# Design review: a minibinder for the Potato virus M Peptidase C23 domain

The target is the Peptidase C23 domain of the Potato virus M RNA replication polyprotein.

Target sequence: LRNGCVIESVAQALGTRNADILAVVEERCCEEVVESVQAGLGLNLHHVEIVLQCFDIVGHCNLGDKEITLNAGGKMPFCFDISDEHMSFCG

Starting binder: HLNLLSKRHRNQLRAAREFTRHLSRALAKMTAKTMEEAVRFFQELRGIAEEQLSKASKLTSPEAKRLVRQARNDIGSFTFNIRILNELIAAAAS

Computed backbone of the complex, before any changes:
């Protein structure tokens, strides 16, 4: 379940409250992402990338022996490690 | 309820959404051959979602508006899935 983890991780990285992150998502992200976040539902990888793009953050996903990068052009000086169940700061 | 697609196509879209929900776990276990098959699957399903968008966009009811939103999300998600799969196929070839 990635929804709560996504919002919390972004809030921690930016030094702000979950409510502030939710407000930005509600303003900037597409309706489907906003609806999922408001309902407390999980986010698929596409929706995670939309959130990362909103905050200009790069995400790295390790998928067994495979690896993908979400929002590769992100300009924030840190990135997140992302798994199916967890998102965390990686520097 | 409003049915703009065949039952078969509605079932296929439902299956594609379910697969999309679990994509990260599926990707971890896929071979290059299976990823190539998945690209074709999502390309076909994107076409079906585009048909739903076209048909629902001609209507104004609340249910039609819901189907437009669903179709737009499907198109976006399937396009994302195709991009990720193609990137992984390319990585496997190098």
């Amino acid at each position: 379940l990635r929804n709560g983890c996504v919002i919390e991780s972004v809030a921690q990285a930016l030094g702000t409250r979950n409510a502030d992150i939710l407000a930005v998502v509600e303003e900037r992200c597409c309706e489907e992402v906003v609806e999922s976040v408001q309902a407390g539902l999980g986010l698929n990888l596409h929706h995670v990338e939309i959130v990362l793009q909103c905050f200009d953050i790069v995400g790295h996903c390790n998928l067994g022996d495979k690896e993908i990068t979400l929002n590769a052009g992100g300009k924030m000086p840190f990135c997140f490690d992302i798994s199916d169940e967890h998102m965390s700061f990686c520097g | 309820h409003l049915n703009l697609l065949s039952k078969r196509h509605r079932n296929q879209l439902r299956a594609a959404r379910e697969f999309t929900r679990h994509l990260s776990r599926a990707l971890a276990k896929m071979t290059a051959k299976t990823m190539e098959e998945a690209v074709r699957f999502f390309q076909e399903l994107r076409g079906i979602a585009e048909e739903q968008l076209s048909k629902a966009s001609k209507l104004t009811s609340p249910e039609a508006k819901r189907l437009v939103r669903q179709a737009r999300n499907d198109i976006g998600s399937f396009t994302f899935n195709i991009r990720i799969l193609n990137e992984l196929i390319a990585a496997a070839a190098s």

None of these binders has been made or assayed; all structures and binding effects are predictions.

## Helix 1 and the surface around target L63

Trial 1 changes L to K at position 27 in binder helix 1, where leucine rests against target L63 and makes a backbone hydrogen bond to target K66. The lysine form is predicted to perform far worse than the template, meaning the best design so far, here the starting binder. No reliable bound arrangement emerges, possibly because a charge is costly beside a nonpolar side chain. L27 stays.

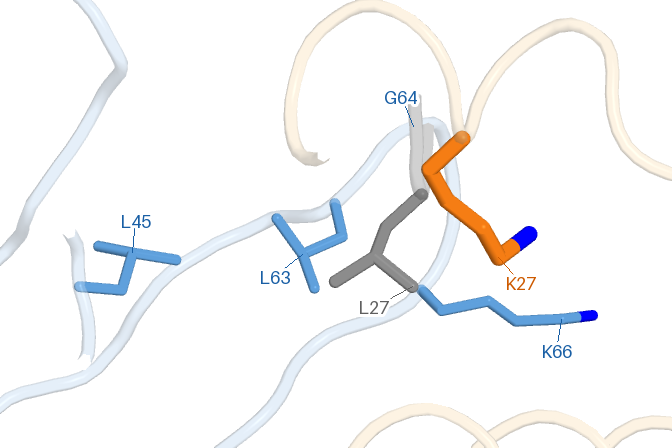
L to K at position 27, with the old side chain gray, the new one orange, and target L45, L63, G64 and K66 blue. Only one of the repeated predictions is pictured each time, with dashes for its possible hydrogen bonds; the text follows the consensus of the predictions, so the two can differ.

Trial 2 combines R to Q at position 21, S to D at 24, R to K at 69 and I to Q at 84. Binder R21 has no stable partner, S24 touches target L45 and hydrogen-bonds to D84, R69 meets target E31 and E35, and I84 lies against target I68. In the model, the set appears to compromise binding and is dropped. Q21 gains a bond to the backbone of target G42, but binder D24 lacks serine's bond to target D84, and binder R25 loses its salt bridge there. Repulsion between the aspartates is plausible, though no edit is isolated.

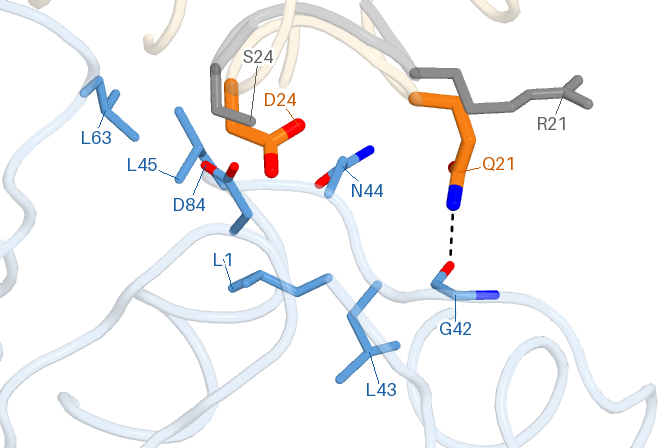
S to D at position 24 and R to Q at 21, with target residues including G42, L45, L63 and D84.

Trial 3 evaluates L to W at position 27, again replacing the partner of target L63 and K66, and the predicted call is unfavorable. Tryptophan still reaches L63 but lacks the backbone bond to K66, while binder S24 and R25 lose their polar links to target D84. The bulky ring probably displaces this stretch of helix, and the template is unchanged.

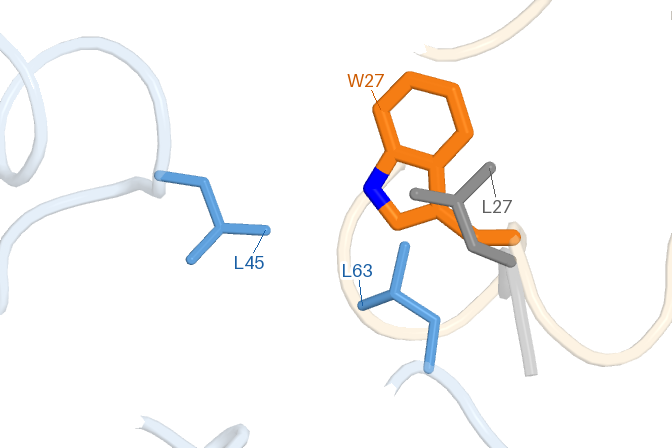
L to W at position 27, beside target L45 and L63.

Trial 4 tries L to V at position 27, at the same contact with target L63 and K66. The valine form is predicted to perform on a par with the template and is not kept. It preserves both interactions, although a few neighboring contacts lapse, including the bridge from binder R25 to target D84. A modest aliphatic side chain seems sufficient here.

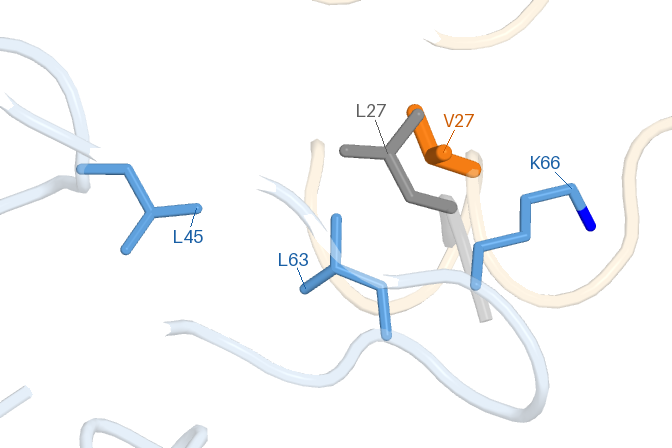
L to V at position 27, with target L45, L63 and K66.

## Helix 3 and the target's polar helical surface

Trial 5 changes S to M at position 77, where serine hydrogen-bonds to target H46. In the prediction, the edit appears neutral, so S77 remains. Methionine only grazes target N44 and H46, which suggests that the serine bond contributes little.

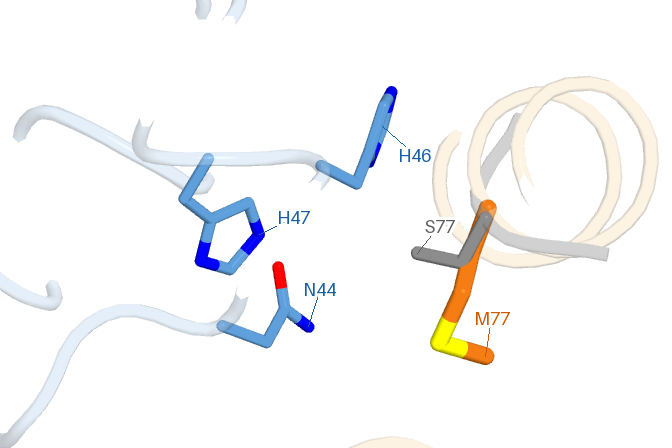
S to M at position 77, near target N44, H46 and H47.

Trial 6 assesses R to K at position 69, whose arginine lies against target E31 and forms a salt bridge with E35. The computed call is neutral, and R69 stays. Lysine bridges to E31 instead, so either positive side chain seems to suit this acidic patch. This edit alone is thus unlikely to explain trial 2.

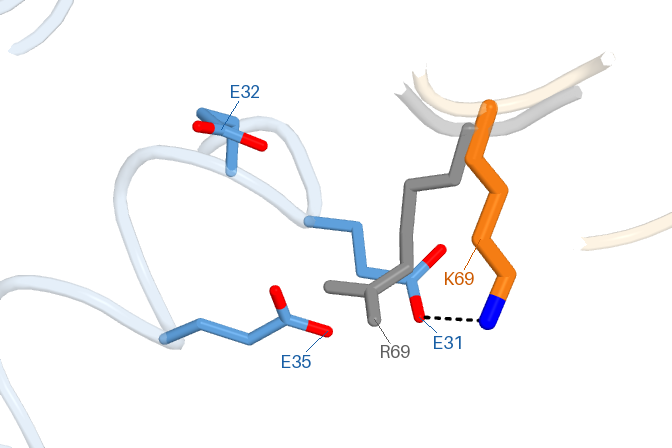
R to K at position 69, facing target E31, E32 and E35.

Trial 7 changes N to T at position 73, which sits against target E32. The threonine form is expected to perform about as well as the template and is not adopted. It only brushes E32, and the bonds from binder R25 to target D84 and binder S77 to target H46 disappear. These contacts appear dispensable in this setting.

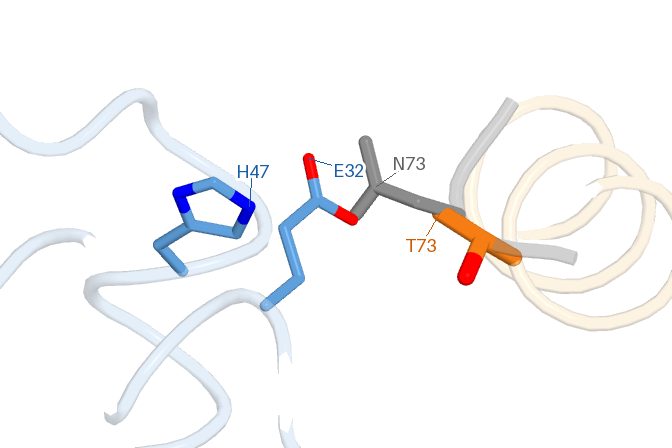
N to T at position 73, with target E32 and H47.

Trial 8 changes N to Y at position 73, the same neighbor of target E32. The edit appears to weaken predicted binding and is discarded. Tyrosine touches target E32 and H47 and hydrogen-bonds to H47. The two bonds lost elsewhere are also lost with threonine, so the contacts do not explain the decline; the ring may simply be awkward to accommodate.

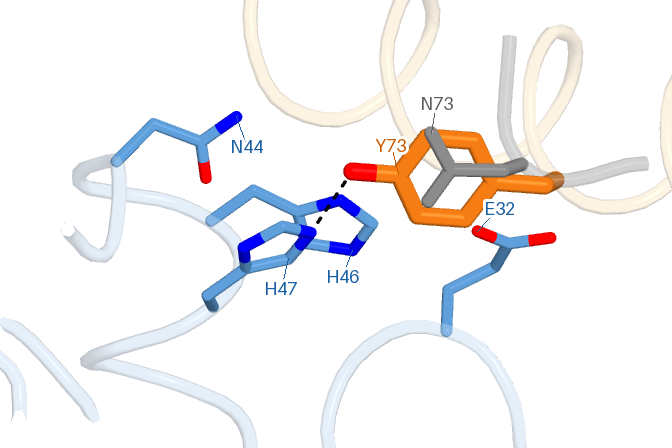
N to Y at position 73, among target E32, N44, H46 and H47.

## Both helices around target L45 and H46

Trial 9 combines L to F at position 23, S to K at 24, G to E at 76 and L to R at 88. Binder L23 has no lasting target contact, S24 meets target L45 and D84, G76 skims target H46, and L88 rests on target K66 and I68. The predicted call is strongly unfavorable, and the set is rejected. The model finds no dependable way to dock it. Three long, charged side chains may disrupt close packing, but the blame cannot be assigned to one.

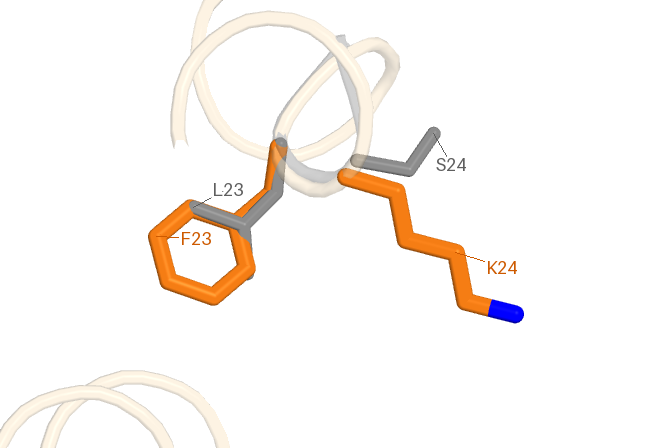
S to K at position 24 and L to F at 23, with the old binder overlaid on the new pose and no target residue near enough to draw.

Trial 10 takes L to F at position 23 alone, where leucine has no regular target partner. The phenylalanine form is predicted to perform better and becomes the template. F23 also makes no consistent contact, but neighboring S24 now reaches target L63. The benefit is probably indirect, perhaps through the seating of helix 1, and it points to the other edits as the trouble in trial 9.

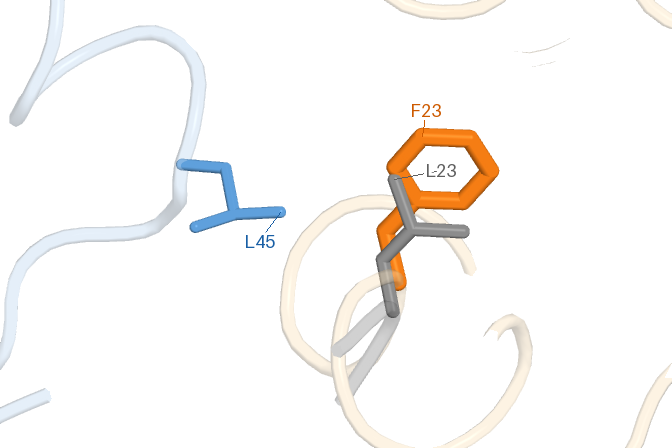
L to F at position 23, with target L45.

## Helix 3 along target H46 and E49

Trial 11 changes R to N at position 83, where arginine forms a salt bridge with target E49. As modelled, the edit appears to compromise binding, so R83 stays. Asparagine holds no target contact, and added packing by binder T20, S24 and S77 does not compensate. Pairing with E49 likely takes both reach and positive charge.

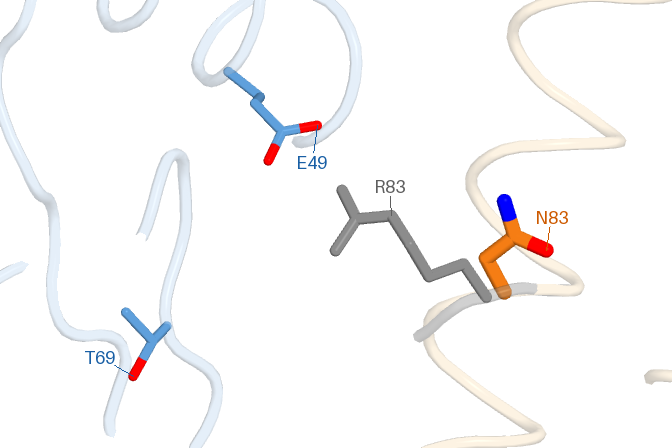
R to N at position 83, opposite target E49 and T69.

Trial 12 evaluates F to L at binder position 23, L to A at 45, S to A at 54 and S to D at 77. Only S77 has a stable partner, target H46. The computed call is neutral, and none is carried forward. D77 hydrogen-bonds to target N44 and H46, and binder R69 gains bridges to target E32 and E35. These gains may offset giving up F23, though the effects cannot be separated.

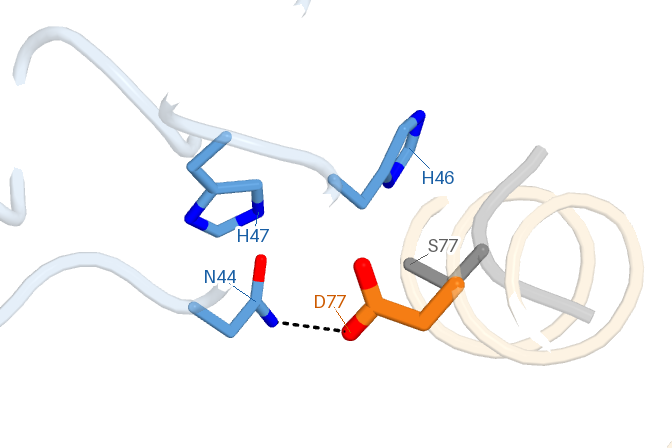
S to D at position 77, with target N44, H46 and H47.

Trial 13 changes F to Y at position 80, whose ring nestles among target L45, H46, E49 and L70. The tyrosine form is predicted to perform worse than the template and is set aside. It keeps those contacts and adds a hydrogen bond to E49, but helix 1 contacts rearrange and binder S77 loses its bond to H46. Accommodating the hydroxyl in a partly nonpolar site may cost more than the new bond returns.

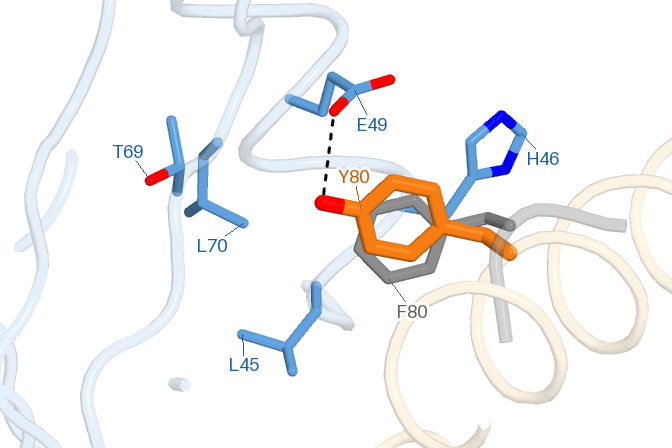
F to Y at position 80, among target L45, H46, E49 and L70.

Trial 14 combines E to K at position 44, G to S at 47, Q to S at 52 and S to D at 77. The first three lie in binder helix 2 without steady target partners, while S77 bonds to target H46. The set appears to boost predicted binding slightly, and all four edits enter the template. D77 keeps the H46 bond, binder R69 gains a bridge to target E35, and binder R25 loses one to target E85. The edited helix 2 residues still do not engage the target, but they could act indirectly, so D77 cannot take sole credit.

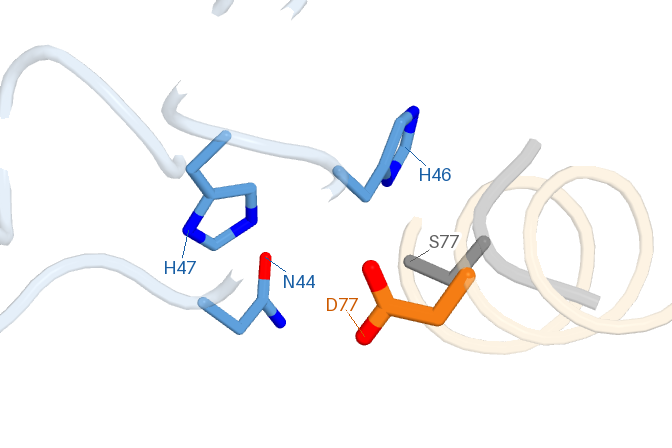
S to D at position 77, beside target N44, H46 and H47.

Trial 15 assesses F to Q at position 80, replacing the ring held by target L45, H46, E49 and L70. The predicted call is unfavorable, and F80 is retained. Glutamine hydrogen-bonds to E49 and the backbone of L45 and H46 but loses L70, while binder S24 and R25 lose their bonds to target D84. As with tyrosine, extra polar bonds seem a poor trade for a purely nonpolar ring.

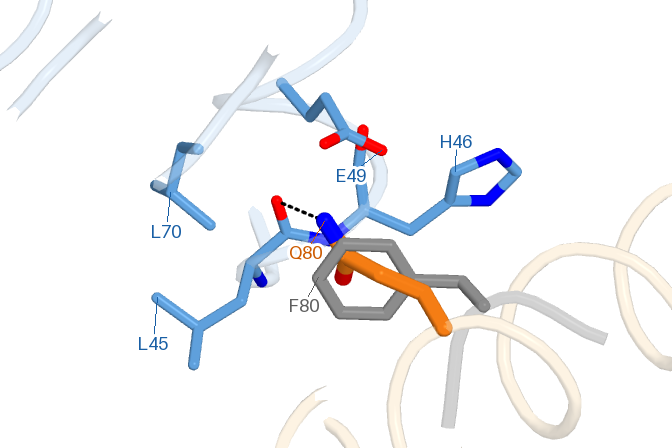
F to Q at position 80, with target L45, H46, E49 and L70.

Trial 16 changes G to N at position 76, which lightly touches target H46. The asparagine form is expected to perform level with the template, so glycine stays. Its contact with H46 is equally faint, and binder S24 slips off target L45. There seems to be room for this side chain but little for it to grip.

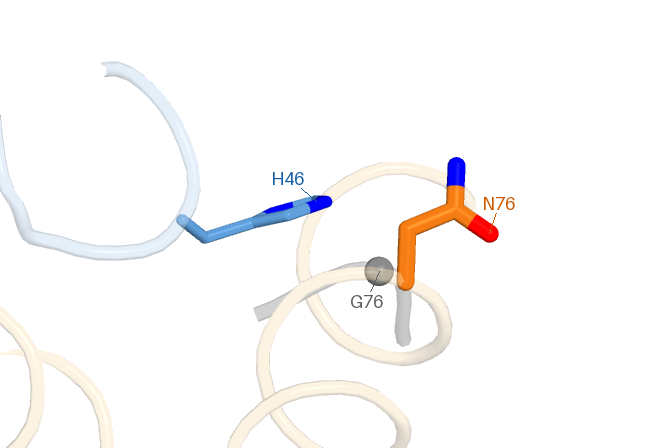
G to N at position 76, next to target H46.

## Helix 1 between target L45 and D84

Trial 17 changes S to I at position 24, where serine touches target L45 and L63 and hydrogen-bonds to D84. In the model, the edit appears to boost binding, and it is kept. Isoleucine gives up the hydrogen bond but fits against target L1, L45, L63, I82, S83 and D84. Filling this largely hydrophobic pocket probably outweighs both that bond and the packing lost by binder A28, M35 and I84.

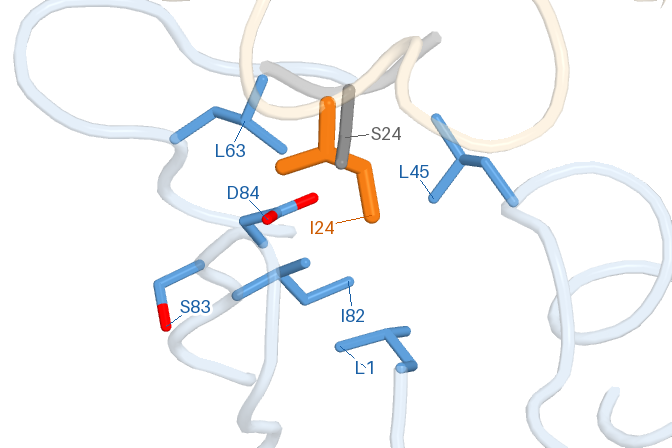
S to I at position 24, among target L1, L45, L63, I82, S83 and D84.

## The whole interface

The best design comes from trial 17 and is predicted to bind far better than the starting binder. It carries L to F at position 23, S to I at 24, E to K at 44, G to S at 47, Q to S at 52 and S to D at 77.

Final binder: HLNLLSKRHRNQLRAAREFTRHFIRALAKMTAKTMEEAVRFFQKLRSIAEESLSKASKLTSPEAKRLVRQARNDIGDFTFNIRILNELIAAAAS

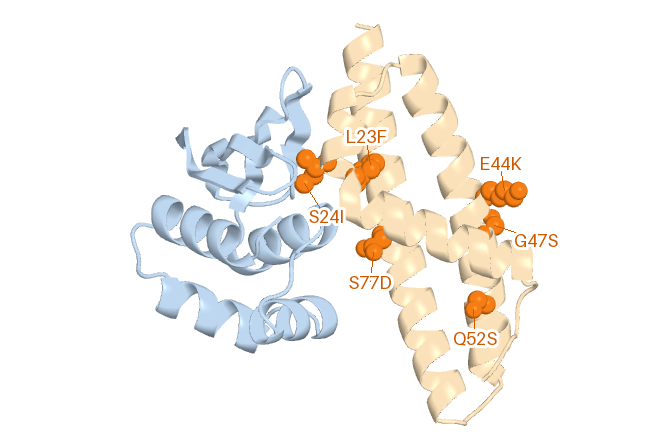
The final complex, with the target pale blue, the binder pale orange and side chains that differ from the start as orange spheres.

The predictions favor a nonpolar center on the binder: isoleucine at 24 against target L45, L63 and I82, leucine or valine at 27 with its backbone bond to target K66, and phenylalanine at 80 reaching target L70. Phenylalanine at 23 seems to help indirectly. Binder L88 covers target K66 and I68, though its contribution is never isolated.

Around that center, they favor arginine at 83 for target E49 and accept arginine or lysine at 69 for target E31 and E35. Positions 76 and 77 tolerate the replacements tried, and 73 accepts threonine. They argue against lysine or tryptophan at 27, tyrosine at 73, polar groups at 80, asparagine at 83 and, less certainly, a charge at 24. On this target, an added hydrogen bond is by itself a poor guide to better predicted binding.